# A helical minibinder at the surface of Csm2

The starting design is a 69-residue minibinder that lays its helices 1 and 3 against a largely helical face of Csm2, a bacterial CRISPR Cms protein.

Target sequence: MALVEKIWKDKAKEQINPWAFSEVAQEWAQRISQEGGGKEGHKNKNSQIRKYYDVIFNLNQRSKQGGGNWNFILAQLHRQLALVHYARGRDLVTDSFVKMMEELIKAVSEDAKRGPRDLETVAQFLEAFMAYYRECRPKD

Starting design: DDDDDDDEDNDALIDPLERSVRLVAPVAKDKPLVDALLRYLRRAKREKVSGDDAIAVFDRALAKIEASQ

Co-folded model of the target and the binder:
């Protein structure tokens, strides 16, 4: 089951799965942290992953404040997907992390009427994910 | 693997950067700069320009496009 389907029970009706920000976020945090364990300790470091979250958090704050045109906010969001792919090519993140970020970013609607709510859900998911990720890799 | 690592990063990087530009194109006031950035990104992908260079050009151009609003 794709991550988008685990976050939204029914995305068209904006119905969020009750466990999206708990069990789903925790499961992905555990999976991605484990992929960066042991011999792969250079991958998926908390400092590497947090910078994408920090940008997306700021984009959500701008969107909620009515700051700027939605198309520019969404463009900055897709810039983060570009940087995630770039980090993958440099072996700094795993394929699972790339897949997570791709699904989250592509889930945000281009429609200015709907997209800001999608972005807020994505930001909330990443906030929960980061909280669990810190528990999984506390010594990063 | 067959290509330079920078070349692989370039290919995977450029598509989302191009997507970003296409998202601002309908509302951007500086249409010539949008068109120039799109042409650059297509050339950068074709010529396998390094990821660092492509990001730097993208960032400067997008900032100027947004400032024109």
């Amino acid at each position: 089951m794709a991550l988008v389907e685990k976050i939204w029970k029914d995305k068209a009706k904006e119905q969020i799965n009750p466990w999206a920000f708990s069990e789903v976020a925790q499961e992905w945090a555990q999976r991605i942290s484990q992929e960066g364990g042991g011999k792969e300790g250079h991958k998926n470091k908390n400092s590497q992953i947090r910078k994408y979250y920090d940008v997306i958090f700021n984009l959500n704050q701008r969107s909620k404040q009515g700051g700027g045109n939605w198309n520019f906010i969404l463009a900055q969001l897709h810039r983060q997907l570009a940087l995630v792919h770039y980090a993958r090519g440099r072996d700094l993140v795993t394929d699972s992390f790339v897949k997570m970020m791709e699904e989250l970013i592509k889930a945000v609607s281009e429609d200015a009427k709907r997209g800001p709510r999608d972005l807020e859900t994505v930001a909330q998911f990443l906030e929960a994910f980061m909280a669990y990720y810190r528990e999984c890799r506390p010594k990063d | 693997d067959d290509d330079d690592d920078d070349d692989e990063d370039n290919d995977a990087l450029i598509d989302p950067l191009e997507r970003s530009v296409r998202l601002v194109a309908p509302v951007a006031k500086d249409k010539p700069l949008v068109d120039a950035l799109l042409r650059y990104l297509r050339r950068a992908k074709r010529e396998k320009v390094s990821g660092d260079d492509a990001i730097a050009v993208f960032d400067r151009a997008l900032a100027k496009i947004e400032a024109s609003q």

Binder helix 1 runs from target G89 past A82 and A75 to F72. Helix 3 lies alongside, touching target Y86 and F72 and forming salt bridges with target R79 and R62. All structures and outcomes described here are model predictions, untested by experiment.

Each variant is built on and compared with the template, the best design up to that point. Substitutions always refer to the binder, and target residues are identified as such.

## Helix 3 and the loop contacts

D59E lengthens the acid paired with target R79, while Q69M replaces a loop residue resting on target F72. The predicted verdict is greatly reduced binding. Both contacts persist, but backbone hydrogen bonds are lost between binder S20 and target R79 and between binder D52 and target Y86. The longer acid may keep its salt bridge only by shifting the binder, although methionine could also be responsible.

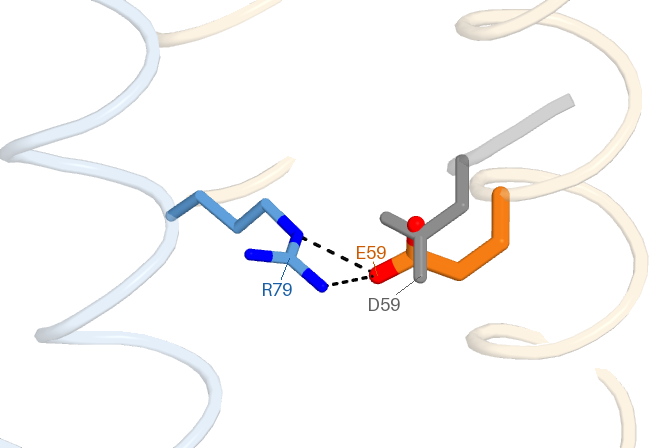
D59E beside target R79, with the old side chain in gray, the new one in orange and the target in blue. Throughout, dashed lines are the polar contacts of just the one model drawn; the text counts only contacts that most of the models share.

D9N neutralizes a helix 1 residue lying against target G89, and V27T adds a hydroxyl to a loop residue touching target N71 and F72. The model expects binding to fall sharply. Binder N9 only grazes target G89, and T27 trades valine's packing for a hydrogen bond to target N71. An exposed hydrogen bond competes with water and may be poor compensation for nonpolar contact.

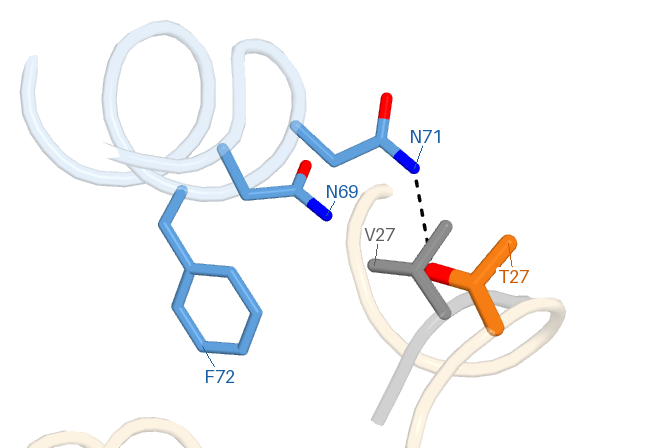
V27T with target N69, N71 and F72.

V27T next appears with V24I, which enlarges a helix 1 residue seated on target F72. This variant is set aside, as it is predicted to bind far worse. Binder I24 still meets the ring, and T27 again exchanges packing for a hydrogen bond. Its presence in both variants casts suspicion on threonine, without clearing either partner.

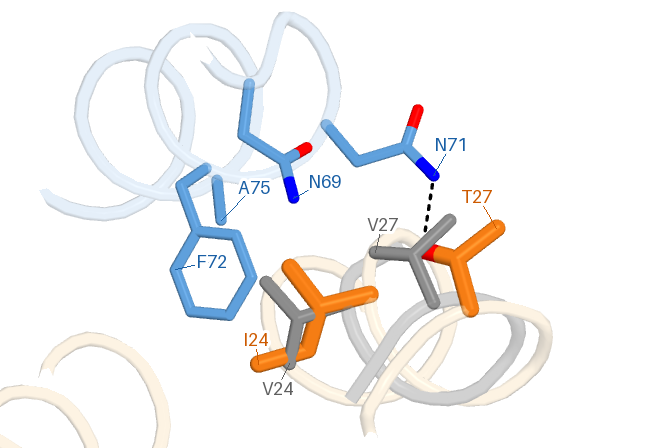
V24I and V27T with target N69, N71, F72 and A75.

## Along helices 1 and 3

P16R replaces a proline against target L81 and A82. With it, L23K changes a leucine that touches target L74, A75, H78 and E110. The computed verdict is essentially unchanged binding, and the template stays. Binder R16 hydrogen-bonds to target H85 and K23 forms a salt bridge with target E110, but packing on target L81 and L74 disappears, along with several other helix 1 contacts. Polar gains plausibly offset these losses.

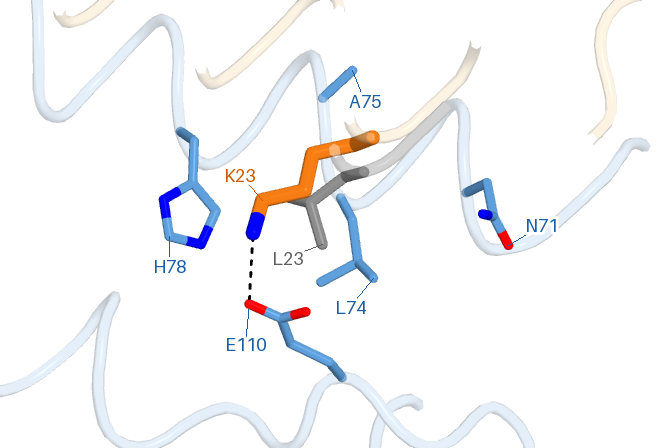
L23K with target N71, L74, A75, H78 and E110.

V24H puts a polar ring at the contact with target F72, and F58T shrinks the helix 3 residue lying against target R79. Here the model expects a steep fall in binding. It finds no reliable bound arrangement, so new contacts cannot be described. Crowding at position 24 and lost surface at 58 are both possible causes.

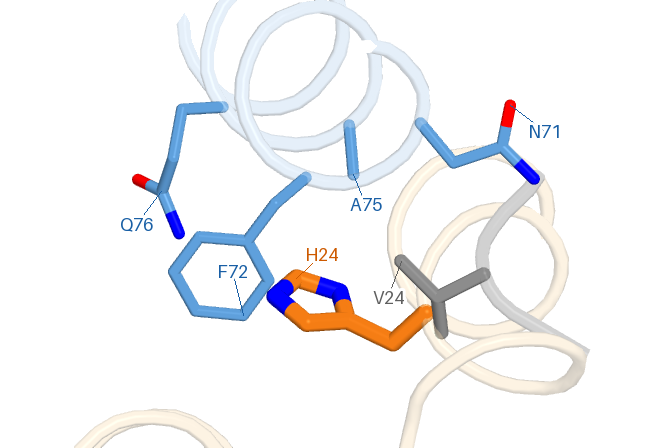
V24H with target N71, F72, A75 and Q76.

D9N returns at the contact with target G89, now with F58L, which removes the aromatic ring beside target R79. The variant is dropped, being predicted to bind worse. Neither new residue maintains contact with the target, and binder D52 loses its backbone hydrogen bond to target Y86. A flat ring may suit the arginine better than leucine does, though D9N confounds the comparison.

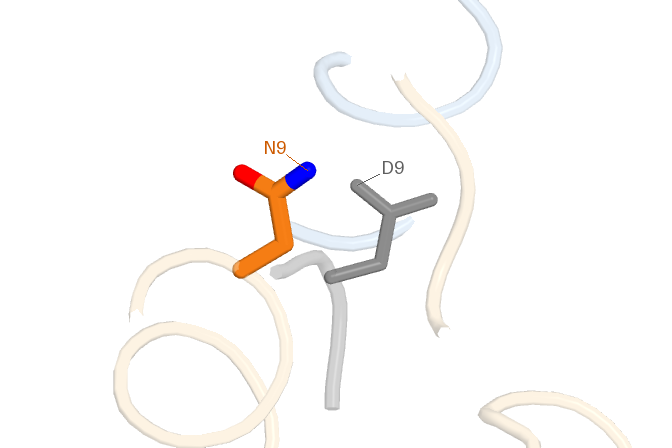
D9N, with the old binder laid onto the new pose and no target residue near enough to be drawn.

I55D places a charge where isoleucine touches target L83 and Y86, and I65M changes a contact with target F72. The model's verdict is reduced binding. Binder M65 keeps its contact, while D55 pairs with target R79 and stays on L83 but leaves Y86. Even with a further salt bridge, from binder D52 to target R90, the cost of stripping water from an acid beside a leucine may outweigh the gains.

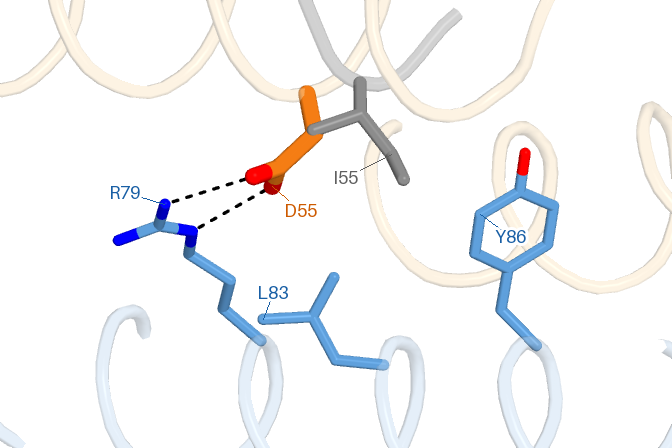
I55D with target R79, L83 and Y86.

D59Q and E66M neutralize the acids paired with target R79 and R62, respectively; binder E66 also touches target F72. Binding is expected to fall. Binder Q59 still lies against target R79, and M66 against target F72 and Q76, but both salt bridges vanish and helix 1 loses contacts. These arginines appear to favor charged partners.

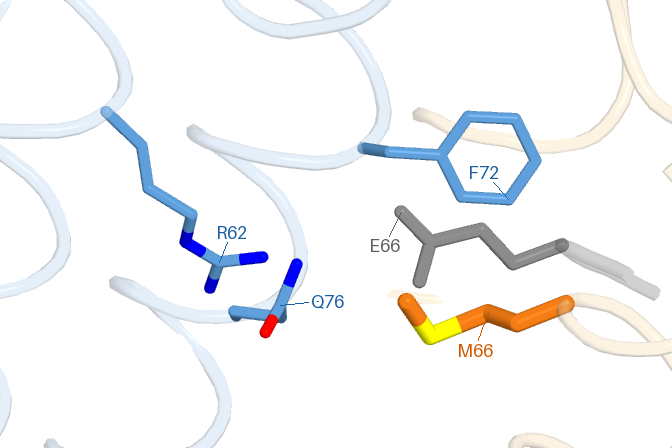
E66M with target R62, F72 and Q76.

## Position 24 and its surroundings

V24D brings an acid to target F72, while G51I adds bulk to a helix 3 glycine that scarcely reaches target Y86. This variant is discarded, with far weaker predicted binding. No dependable pose emerges. A carboxylate is a poor partner for an aromatic face, although isoleucine may contribute its own disruption.

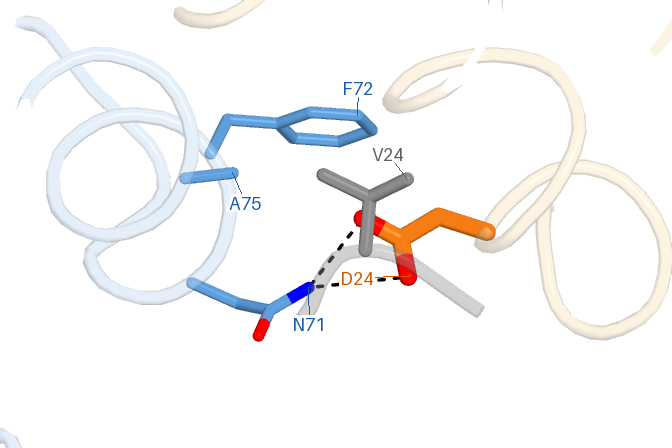
V24D with target N71, F72 and A75.

L17T and V24A shrink the helix 1 side chains touching target A82 and F72, respectively. The predicted verdict is a large loss of binding. Again the model cannot place the binder with confidence, perhaps because too much nonpolar surface is removed along one helix.

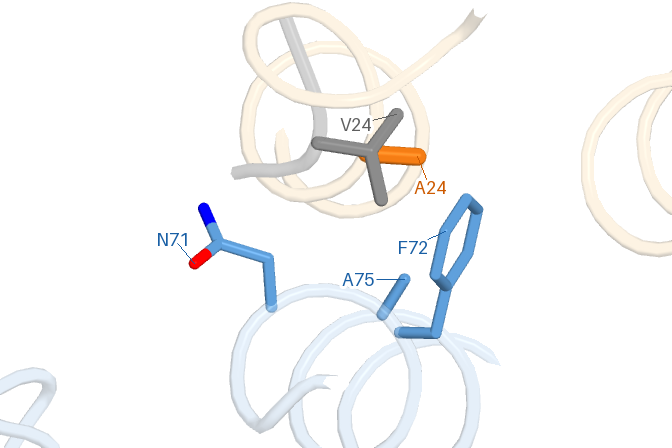
V24A with target N71, F72 and A75.

## The contacts around target H78 to Y86

A12K lengthens the residue against target H85. R19K exchanges an arginine that touches target H78 and forms a salt bridge with E110. For this pair, the model expects binding to rise, and the variant becomes the template. The lysines retain the same partners, so the contacts do not explain the gain or show which substitution produces it.

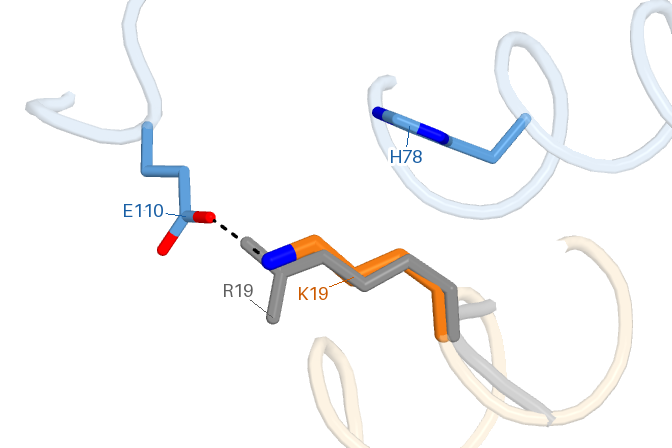
R19K with target H78 and E110.

K12G removes the new side chain at target H85, and D52L replaces an aspartate that lies against target Y86 and hydrogen-bonds to it. The variant brings neither gain nor loss in predicted binding and is not adopted. Binder G12 makes a backbone hydrogen bond to target H85, while L52 offers Y86 packing alone. Both sites seem to accept different chemistries, unless opposing effects cancel.

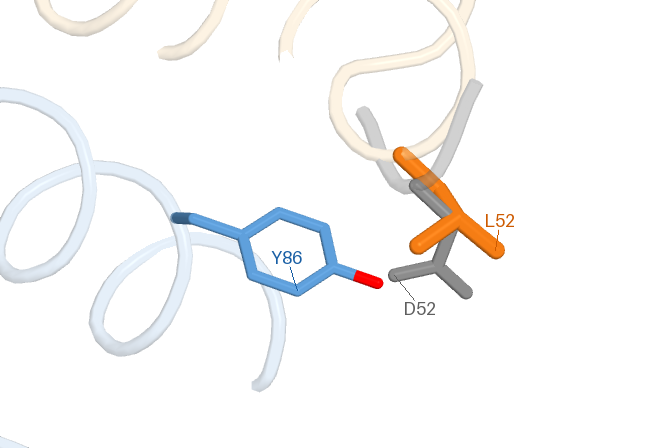
D52L beside target Y86.

P16A changes the proline against target L81 and A82, and F58Y adds a hydroxyl to the ring beside target R79. The computed verdict is improved binding, and both substitutions join the template. Each keeps its partners, and binder D9 now reaches target R88. However, binder I55 leaves target L83, and the backbone hydrogen bonds between binder S20 and target R79 and between binder D52 and target Y86 disappear. Since those same bonds are lost with D59E and Q69M, they are a poor guide to outcome. Alanine may regularize helix 1 while tyrosine preserves the aromatic contact, but their contributions cannot be separated.

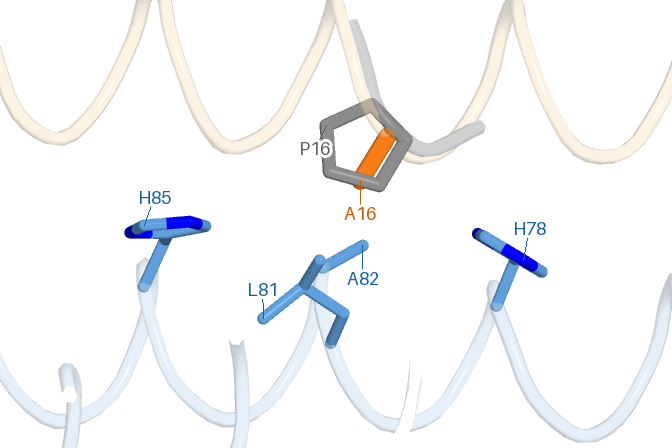
P16A with target H78, L81, A82 and H85.

## The margins and nonpolar contacts

D9A trims the residue touching target R88 and G89, and L17F enlarges the one on target A82. The model expects binding to hold, so the template is retained. Binder A9 only brushes the target, F17 stays on target A82, and I55 regains target L83. Aspartate thus seems dispensable at position 9, and position 17 has room for a ring.

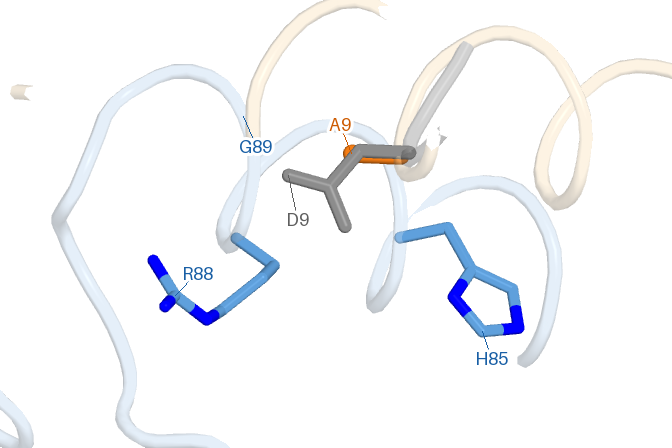
D9A with target H85, R88 and G89.

N10M alters a helix 1 residue with no lasting target contact, while G51P replaces the glycine just within reach of target Y86. This variant is predicted to bind about equally well and is not carried forward. Binder M10 remains uninvolved, and P51 settles against target Y86, a contact that apparently adds little.

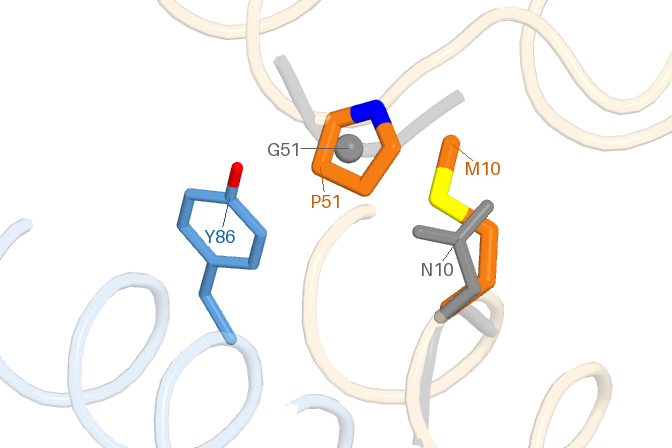
G51P and N10M, shown with target Y86.

D5E lengthens a helix 1 acid that makes no stable target contact, and L62F enlarges a helix 3 residue grazing target Q76. The modelled verdict is little change in binding, leaving the template in place. Binder E5 stays free, F62 reaches target F72 and A75, and E66 gains a hydrogen bond to target Q76. The contacts do not explain why these additions bring no benefit.

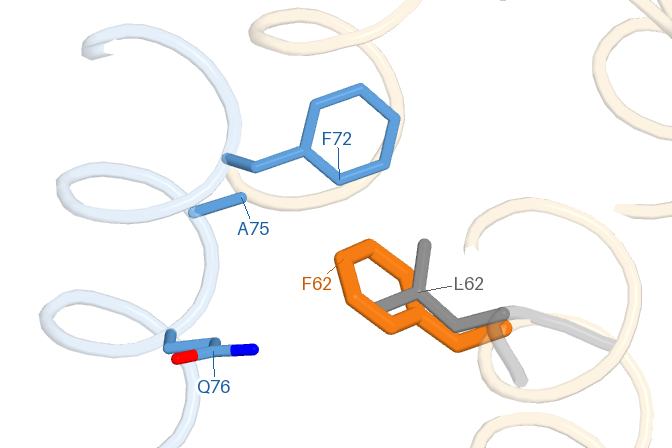
L62F with target F72, A75 and Q76.

L17I changes the branching of the residue on target A82, and V24A again shortens the contact with target F72. Binding is expected to fall, and the template stands. Binder A24 still touches the ring, but I17 nearly loses target A82 and L13 leaves it, despite new contacts elsewhere. The milder decline than with L17T and V24A could reflect isoleucine's greater hydrophobicity or the improved template.

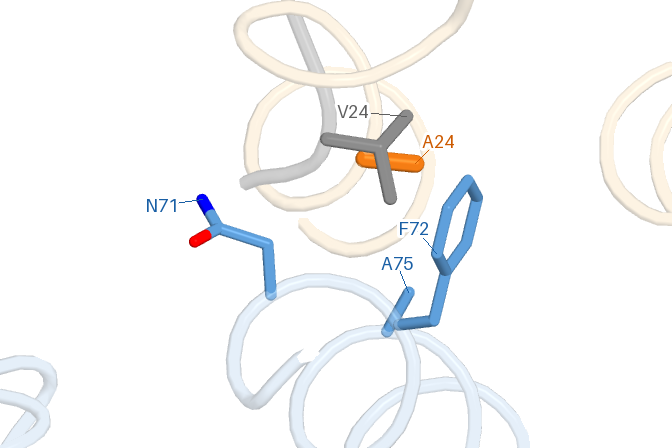
V24A beside target N71, F72 and A75.

## What the Csm2 surface favors

The best design carries A12K, P16A, R19K and F58Y. It is predicted to bind better than the starting design, with a confidently modelled interface.

Final design: DDDDDDDEDNDKLIDALEKSVRLVAPVAKDKPLVDALLRYLRRAKREKVSGDDAIAVYDRALAKIEASQ

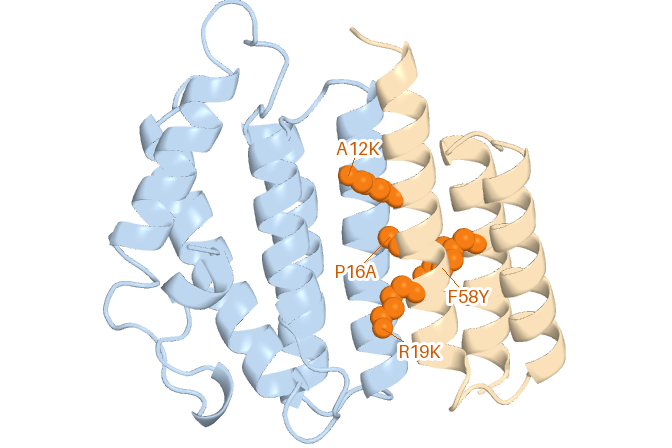
The final complex, with the target in pale blue, the binder in pale orange and side chains that differ from the start as orange spheres.

Because substitutions come in pairs, preferences at individual positions remain inferences. The predictions favor compact nonpolar residues around target F72, particularly binder V24 and V27, with I65 nearby. Every variant changing either valine fares worse, whether the replacement is larger, smaller or polar. Near target A82, they favor leucine or phenylalanine at binder position 17 and alanine at 16. Binder L13, S20 and L23 complete the helix 1 contact, and a hydrophobic residue at 55 suits target Y86.

Around this core, the predictions favor an aromatic residue at binder position 58 and aspartate at 59 for target R79, glutamate at 66 for target R62, and a positive residue at 19 for target E110. Binder positions 5, 9, 10, 12, 51, 52 and 62 tolerate at least some change. The changes to avoid are polar residues at 24, 27 or 55, β-branched residues at 17, loss of the ring at 58, and neutralizing the acids at 59 and 66 together. Extra contacts alone do not reliably improve predicted binding.